Designing a minibinder against a Mucorales thioredoxin domain-containing protein

A methionine sits at the center of our site, on the helix just beyond a pair of cysteines. It belongs to the target, a thioredoxin domain-containing protein from Mucorales, and facing it is a helical minibinder of 65 residues. All structures and binding outcomes here are computed predictions, not laboratory measurements.

The target sequence is MNSLRISAKALPLRSLTARSFHTTQPWMKTVEISGKEFEKAVLQAEHPVFVDFYAEWCGPCKMLAPVLSKAVDAHPELTLYKVNVDDNMEISQKYNIASLPTVTAFHNGKVVDQFVGMINKAQIQTFVDAHAKRAD

The starting binder is GLSLKDKLLIIMKEFAEEGFKKRNIPEQIKKDFLMSIEFIKQLDDDDIPDRIKTFEWYKELILKQ

Folding the sequences together gives this model.
């Protein structure tokens, strides 16, 4: 029986930097995702994830998005994705998105919080801050 | 002097008063525009430059009606 494994001293540093250059810093950017990406990006995430459900015709969605993005960006451990409801009707139907904007917080594969419609800047920040410490 | 936020709110309210009278605007667009005005009132001045872009988008949307 051969059980001697090569030690961790052979940690390869090749190409990790190159791949990081392409996908580094997801916390710095609000990323639009589709239904194909939703399971892996949102439901399988090990940290809290917010999803901003929007449409291109939704003026209030446009008003809300930068304020929400700033609130989430203040917490490097949190992630914000955008989902266009017109391009992703199956996800929108699954989560019963009936009004826009809708912002839903996910953790460990489950909805843990949500707001529907416009709320003020202080309320947005409180909503986001409430989930920043769930990694305890 | 008026803040940038106060100037934006004045322009948006004036646009609503004239634009909603002179065009057949869908009720949802009117409601959304008025909701956006209320949202802007509670923002800080640092938030306002991006909202001007959204107002320009609203103008184009409404003028196409």
């Amino acid at each position: 029986m051969n059980s001697l494994r090569i030690s961790a001293k052979a940690l390869p540093l090749r190409s990790l930097t190159a791949r990081s250059f392409h996908t580094t810093q997801p916390w710095m950017k609000t990323v639009e995702i589709s239904g194909k990406e939703f399971e892996k990006a949102v439901l399988q995430a090990e940290h809290p994830v917010f999803v901003d459900f929007y449409a291109e015709w939704c003026g209030p969605c446009k008003m809300l998005a930068p304020v929400l993005s700033k609130a989430v960006d203040a917490h490097p451990e949190l992630t914000l994705y955008k989902v266009n409801v017109d391009d992703n009707m199956e996800i929108s139907q699954k989560y019963n998105i009936a009004s826009l904007p809708t912002v839903t917080a996910f953790h460990n594969g489950k909805v843990v919080d949500q707001f529907v419609g416009m709320i003020n800047k202080a309320q947005i920040q409180t909503f986001v801050d409430a989930h920043a410490k769930r990694a305890d | 002097g008026l803040s940038l936020k106060d100037k934006l709110l004045i322009i948006m309210k004036e646009f609503a008063e004239e634009g909603f009278k002179k065009r057949n605007i869908p009720e949802q667009i009117k409601k959304d525009f008025l909701m956006s005005i209320e949202f802007i009132k509670q923002l800080d001045d640092d938030d306002i430059p991006d909202r001007i872009k959204t107002f320009e988008w609203y103008k184009e949307l409404i003028l196409k009606q």

Each trial mutates the reference, meaning the best design so far. Mutated residues are always the binder's.

We begin with M12->L, Q42->A and Y58->W, one in each helix. M12 grazes target M63, Y58 rests on target G59, and Q42 meets target N120 and K121, hydrogen bonding to the latter's backbone. Do these mutations reduce binding? Yes, the prediction falls sharply, and no reliable pose emerges. The missing amide or the larger ring may be responsible.

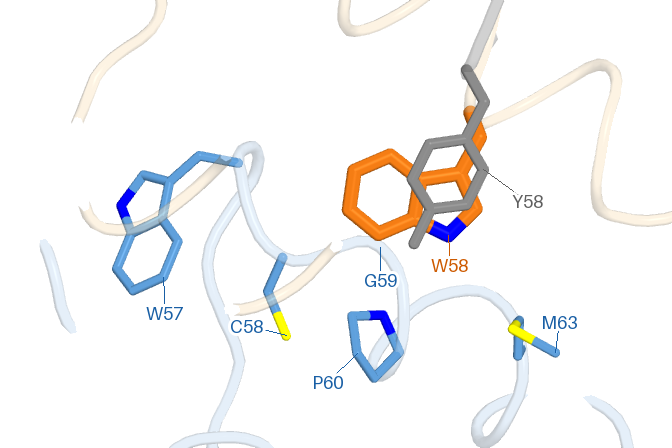
Y58->W near target G59, P60 and M63, with the old side chain gray, the new one orange and target residues blue. These views use one predicted model apiece and draw its polar contacts as dashes; the description keeps to bonds found in a majority of the models.

Next come M35->Q and F39->Y in helix 2, with D50->A in helix 3. M35 lies against target P60 and M118, F39 nestles among target M63, L64, V67, M118 and I124, and D50 brushes target P66. Variant and reference bind about equally: true or false? False; predicted binding is far worse. The binder cannot be placed confidently, perhaps because polar groups suit this greasy patch poorly.

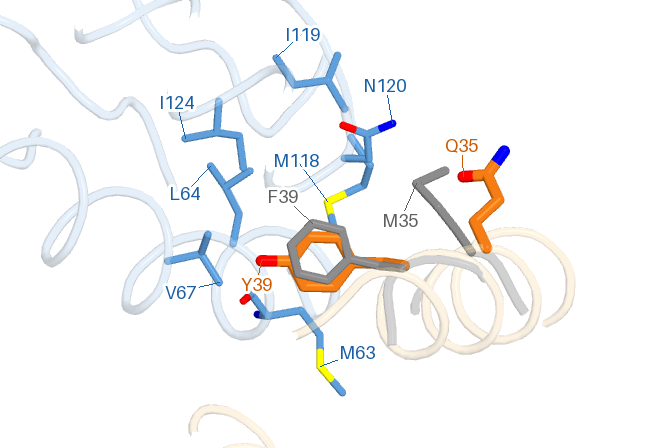
F39->Y and M35->Q, overlaid on the earlier pose, near target M63, V67 and M118.

Binder S36 touches target M63, while binder W57 covers the target's own W57, G59 and K62. Could S36->T with W57->Y weaken the interaction? Yes, it is expected to weaken greatly. The pose becomes uncertain. Threonine's extra methyl might crowd the methionine, or tyrosine might cover too little surface.

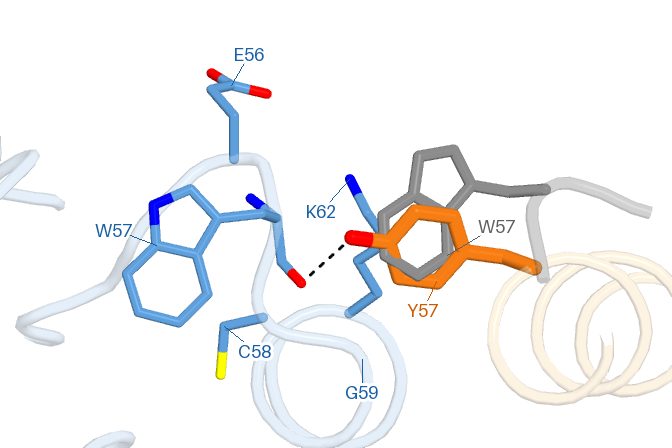
Binder W57->Y beside target W57, G59 and K62.

I40 leans on target M63, and L43, in the loop after helix 2, on target K121. As we decide what to keep, should I40->V with L43->I bind worse than the reference? Yes, far worse by prediction, with no dependable pose. Both side chains remain hydrophobic, which suggests that reach and shape matter.

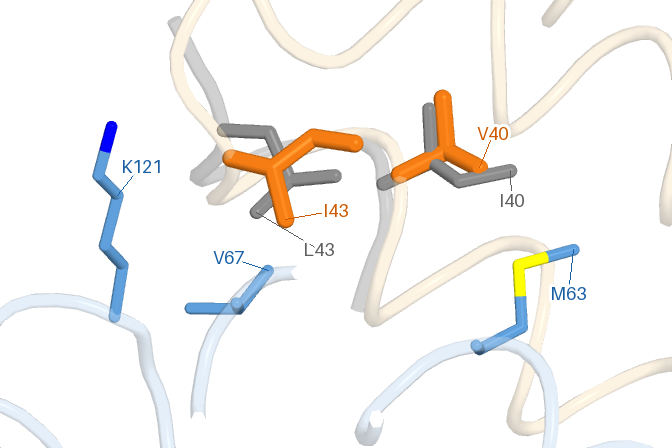
L43->I and I40->V, overlaid on the earlier pose, near target M63, V67 and K121.

Now take Q42->E and R51->H. Q42 has its hydrogen bond to target K121, while R51, in helix 3, touches target M63 and P66 and bonds to the M63 backbone. Does this pair reduce affinity? No, predicted affinity rises, and the variant becomes the reference. E42 keeps only target N120, and H51 retains the packing and hydrogen bond at M63. Fewer contacts do not explain a gain, though a more negative binder may suit the nearby target lysines.

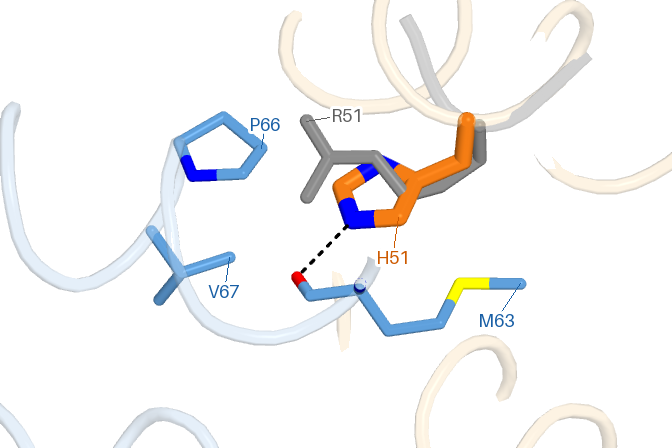
R51->H near target M63, P66 and V67, with the old binder overlaid on the new pose.

Loop residue D44 forms a salt bridge with target K121, whereas K59 in helix 3 has no lasting contact. How should D44->E with K59->W rank against the reference? Below it in predicted binding. The pose shifts, E44 only grazes K121, and W59 finds no steady partner. The bridge may depend on aspartate's shorter reach.

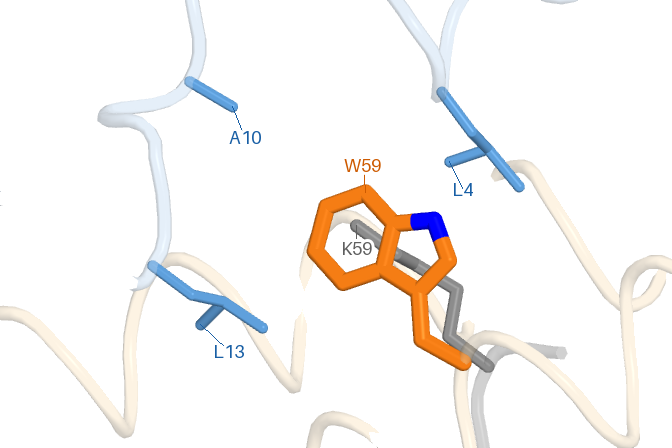
K59->W with target L4, A10 and L13.

Consider E14->K, F39->D and D50->E. E14 in helix 1 has no stable contact, F39 fills the hydrophobic patch, and D50 now rests on target P66. Do these mutations reduce binding? Yes, modelled binding drops steeply. No convincing pose remains, plausibly because burying a carboxylate in place of a phenyl ring is costly.

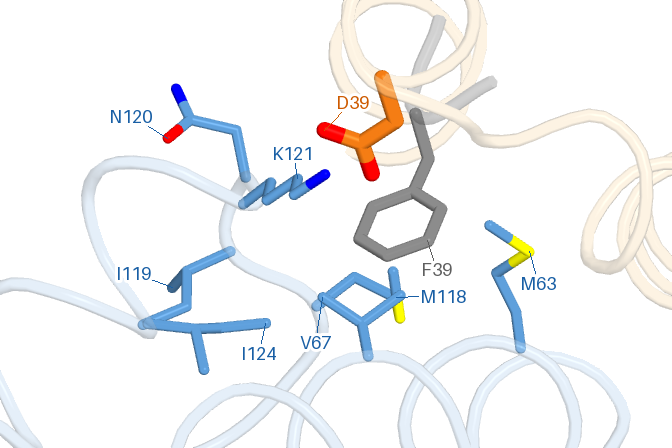
F39->D among target M63, V67, M118 and I124.

L43->R replaces the leucine against target K121, and D46->F replaces a helix 3 aspartate that skims target K70. Is it true or false that binding stays about equal? False; it is predicted to be far worse. The binder has no trustworthy placement, and repulsion between the arginine and K121 is one possible cause.

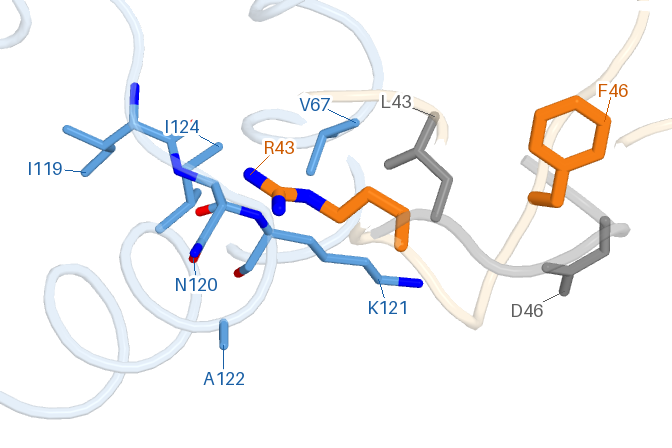
L43->R and D46->F, overlaid on the earlier pose, near target V67, N120 and K121.

S36 sits against target M63, while K53 in helix 3 holds no steady contact. Could S36->G with K53->E weaken the interaction? Unlikely; it is predicted to strengthen, so both join the reference. The pose shifts, with G36 just brushing M63 and E53 unengaged. Removing a side chain may let helix 2 settle better, although the charge reversal could also contribute.

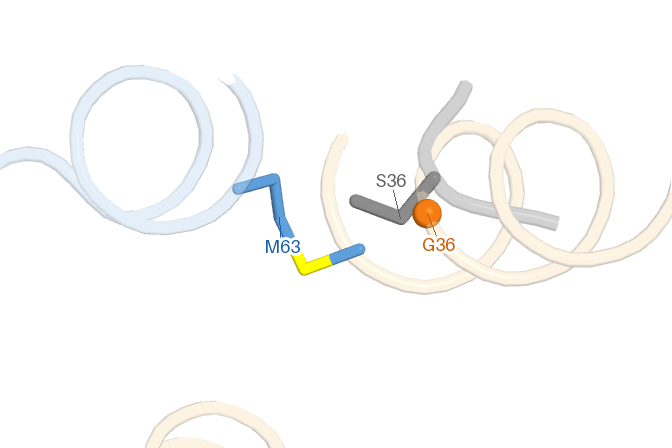
S36->G beside target M63.

L4 in helix 1 has no regular partner, and L43 still lies on target K121. Should we expect L4->F with L43->M to bind worse than the reference? Yes, the prediction is much worse. F4 reaches target L16 and T17, binder I52 meets target F21, and binder K59 bonds to the target L11 backbone. But M43 loses target K121, F39 loses target I124, and I40 loses target M63. New peripheral contacts apparently cannot repay losses at the center.

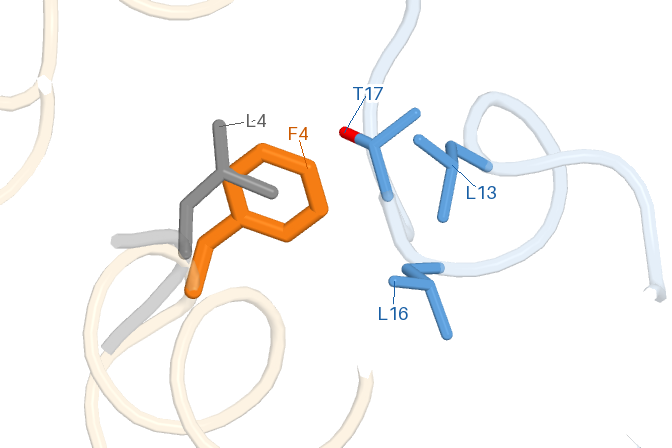
L4->F near target L13, L16 and T17.

Now combine M12->Y, F39->D and Y58->K. M12 currently lacks a steady contact, F39 occupies the hydrophobic patch, and Y58 covers target G59. Does this reduce affinity? Yes, computed affinity falls greatly, leaving no reliable pose. Charge at position 39 is again a suspect, though it is not tested alone.

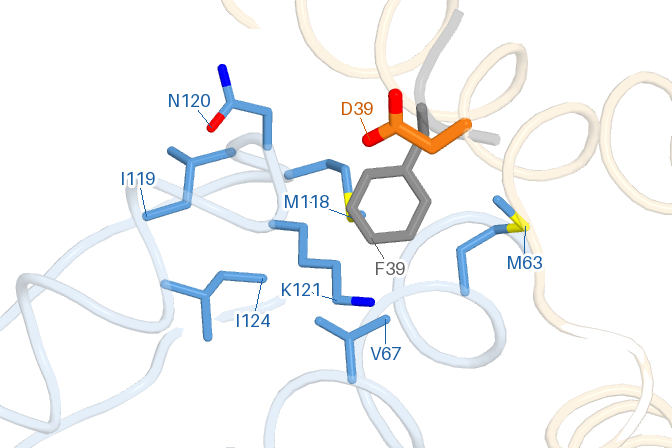
F39->D facing target M63, V67, I119 and I124.

E18 in helix 1 has no lasting partner, while L43 and Y58 touch target K121 and G59 respectively. Where should E18->D, L43->P and Y58->K together rank? Far below the reference in predicted binding. The pose is unresolved. Proline may distort the loop, and lysine offers no flat ring to lay over glycine.

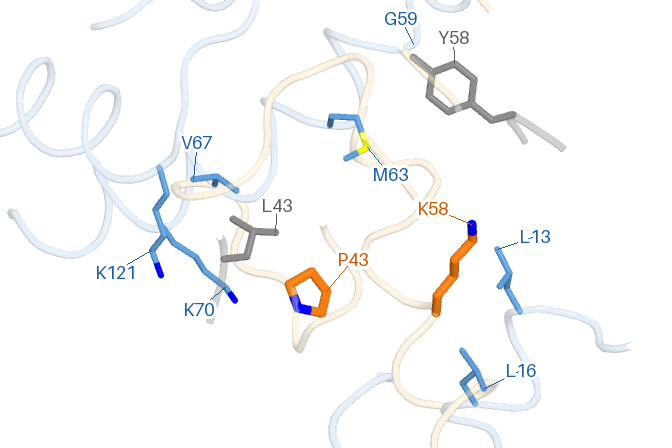
Y58->K and L43->P, overlaid on the earlier pose, near target G59, M63 and K121.

Take G19->E, F33->Y and H51->Y. G19 in helix 1 and F33 in helix 2 have no steady contacts, and H51 now touches target M63 and P66 without its hydrogen bond. Do these mutations reduce binding? No, predicted binding increases, and all three enter the reference. In a shifted pose, Y51 touches both residues and bonds to the M63 backbone. A ring with a hydroxyl seems well suited here, though E19 and Y33, still unengaged, might help indirectly.

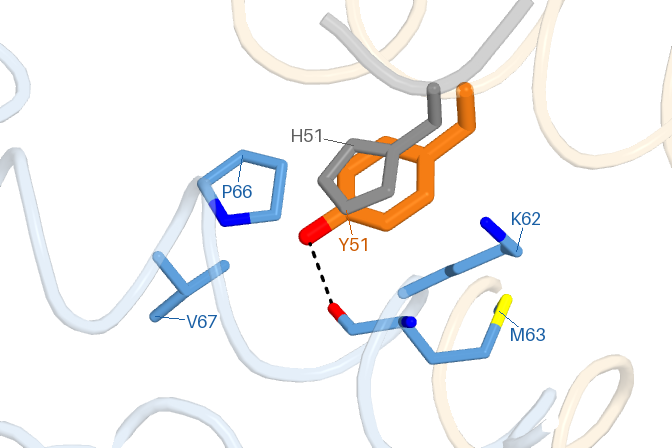
H51->Y beside target K62, M63 and P66.

In helix 1, E14 now grazes target I6 and S7, while F15 and E18 lack steady partners. A variant with E14->D, F15->M and E18->L binds about as well as the reference: true or false? False; it is modelled as far worse, with an uncertain pose. Such light contacts do not explain this, so perhaps the binder's own fold suffers.

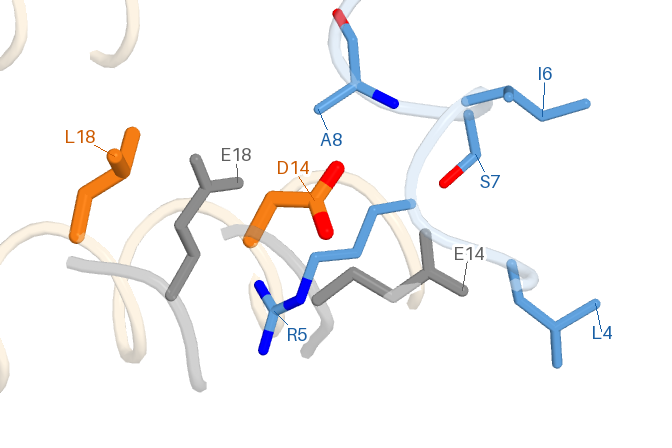
E14->D and E18->L, overlaid on the earlier pose, near target I6 and S7.

G36 skims target M63 and M118, Y51 bonds to the target M63 backbone, and Y58 covers target G59. Could G36->A, Y51->E and Y58->F weaken the interaction? Yes, a large loss is predicted, and no clear pose survives. Crowding at position 36, loss of the ring and donor at 51, or the missing hydroxyl at 58 could each contribute.

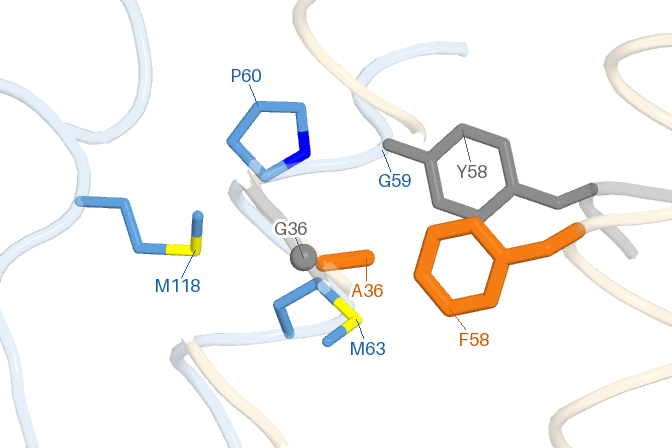
Y58->F and G36->A, overlaid on the earlier pose, near target G59, M63 and M118.

E17 has no stable contact, while D46 and E56 lightly touch target K70 and L13 respectively. Should E17->D, D46->E and E56->Q make binding worse? No, it is predicted to be about the same, and the reference stays. E46 still grazes K70, and neither D17 nor Q56 holds a contact. These edge positions seem to tolerate mild changes.

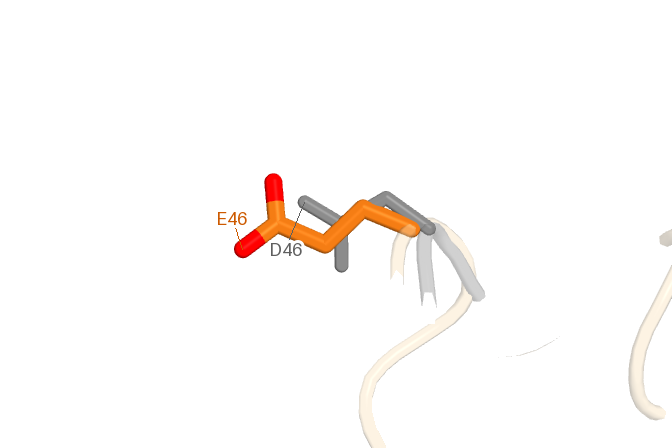
D46->E, with no target residue near enough to draw.

The best design overall carries G19->E, F33->Y, S36->G, Q42->E, R51->Y (by way of histidine) and K53->E. It is predicted to bind far better than the start, with a confidently modelled interface.

Its sequence is GLSLKDKLLIIMKEFAEEEFKKRNIPEQIKKDYLMGIEFIKELDDDDIPDYIETFEWYKELILKQ

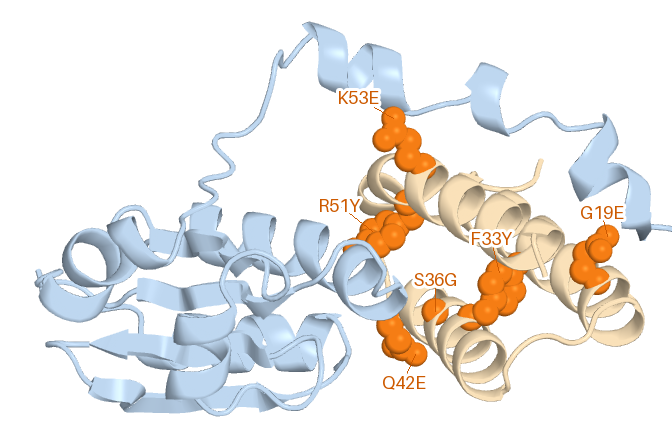
The final complex, with the target pale blue, the binder pale orange and side chains that differ from the start as orange spheres.

So what does this target want? The predictions favor a hydrophobic center, with binder F39 among target M63, V67, M118 and I124, flanked by binder M35 and I40. Around target M63, they favor glycine at binder position 36 and a ring that can donate a hydrogen bond at 51. Binder W57 and Y58 supply aromatic cover for target G59. At the rim, binder L43 lies along target K121, while binder aspartates 44, 47 and 50 provide salt bridges to the target's K70 and K121.

The predictions disfavor variants that put polar groups at 39, replace L43, enlarge residue 36, alter the rings at 57 and 58, or trade central packing for peripheral contacts. Because every trial combines mutations, each of these preferences remains an inference.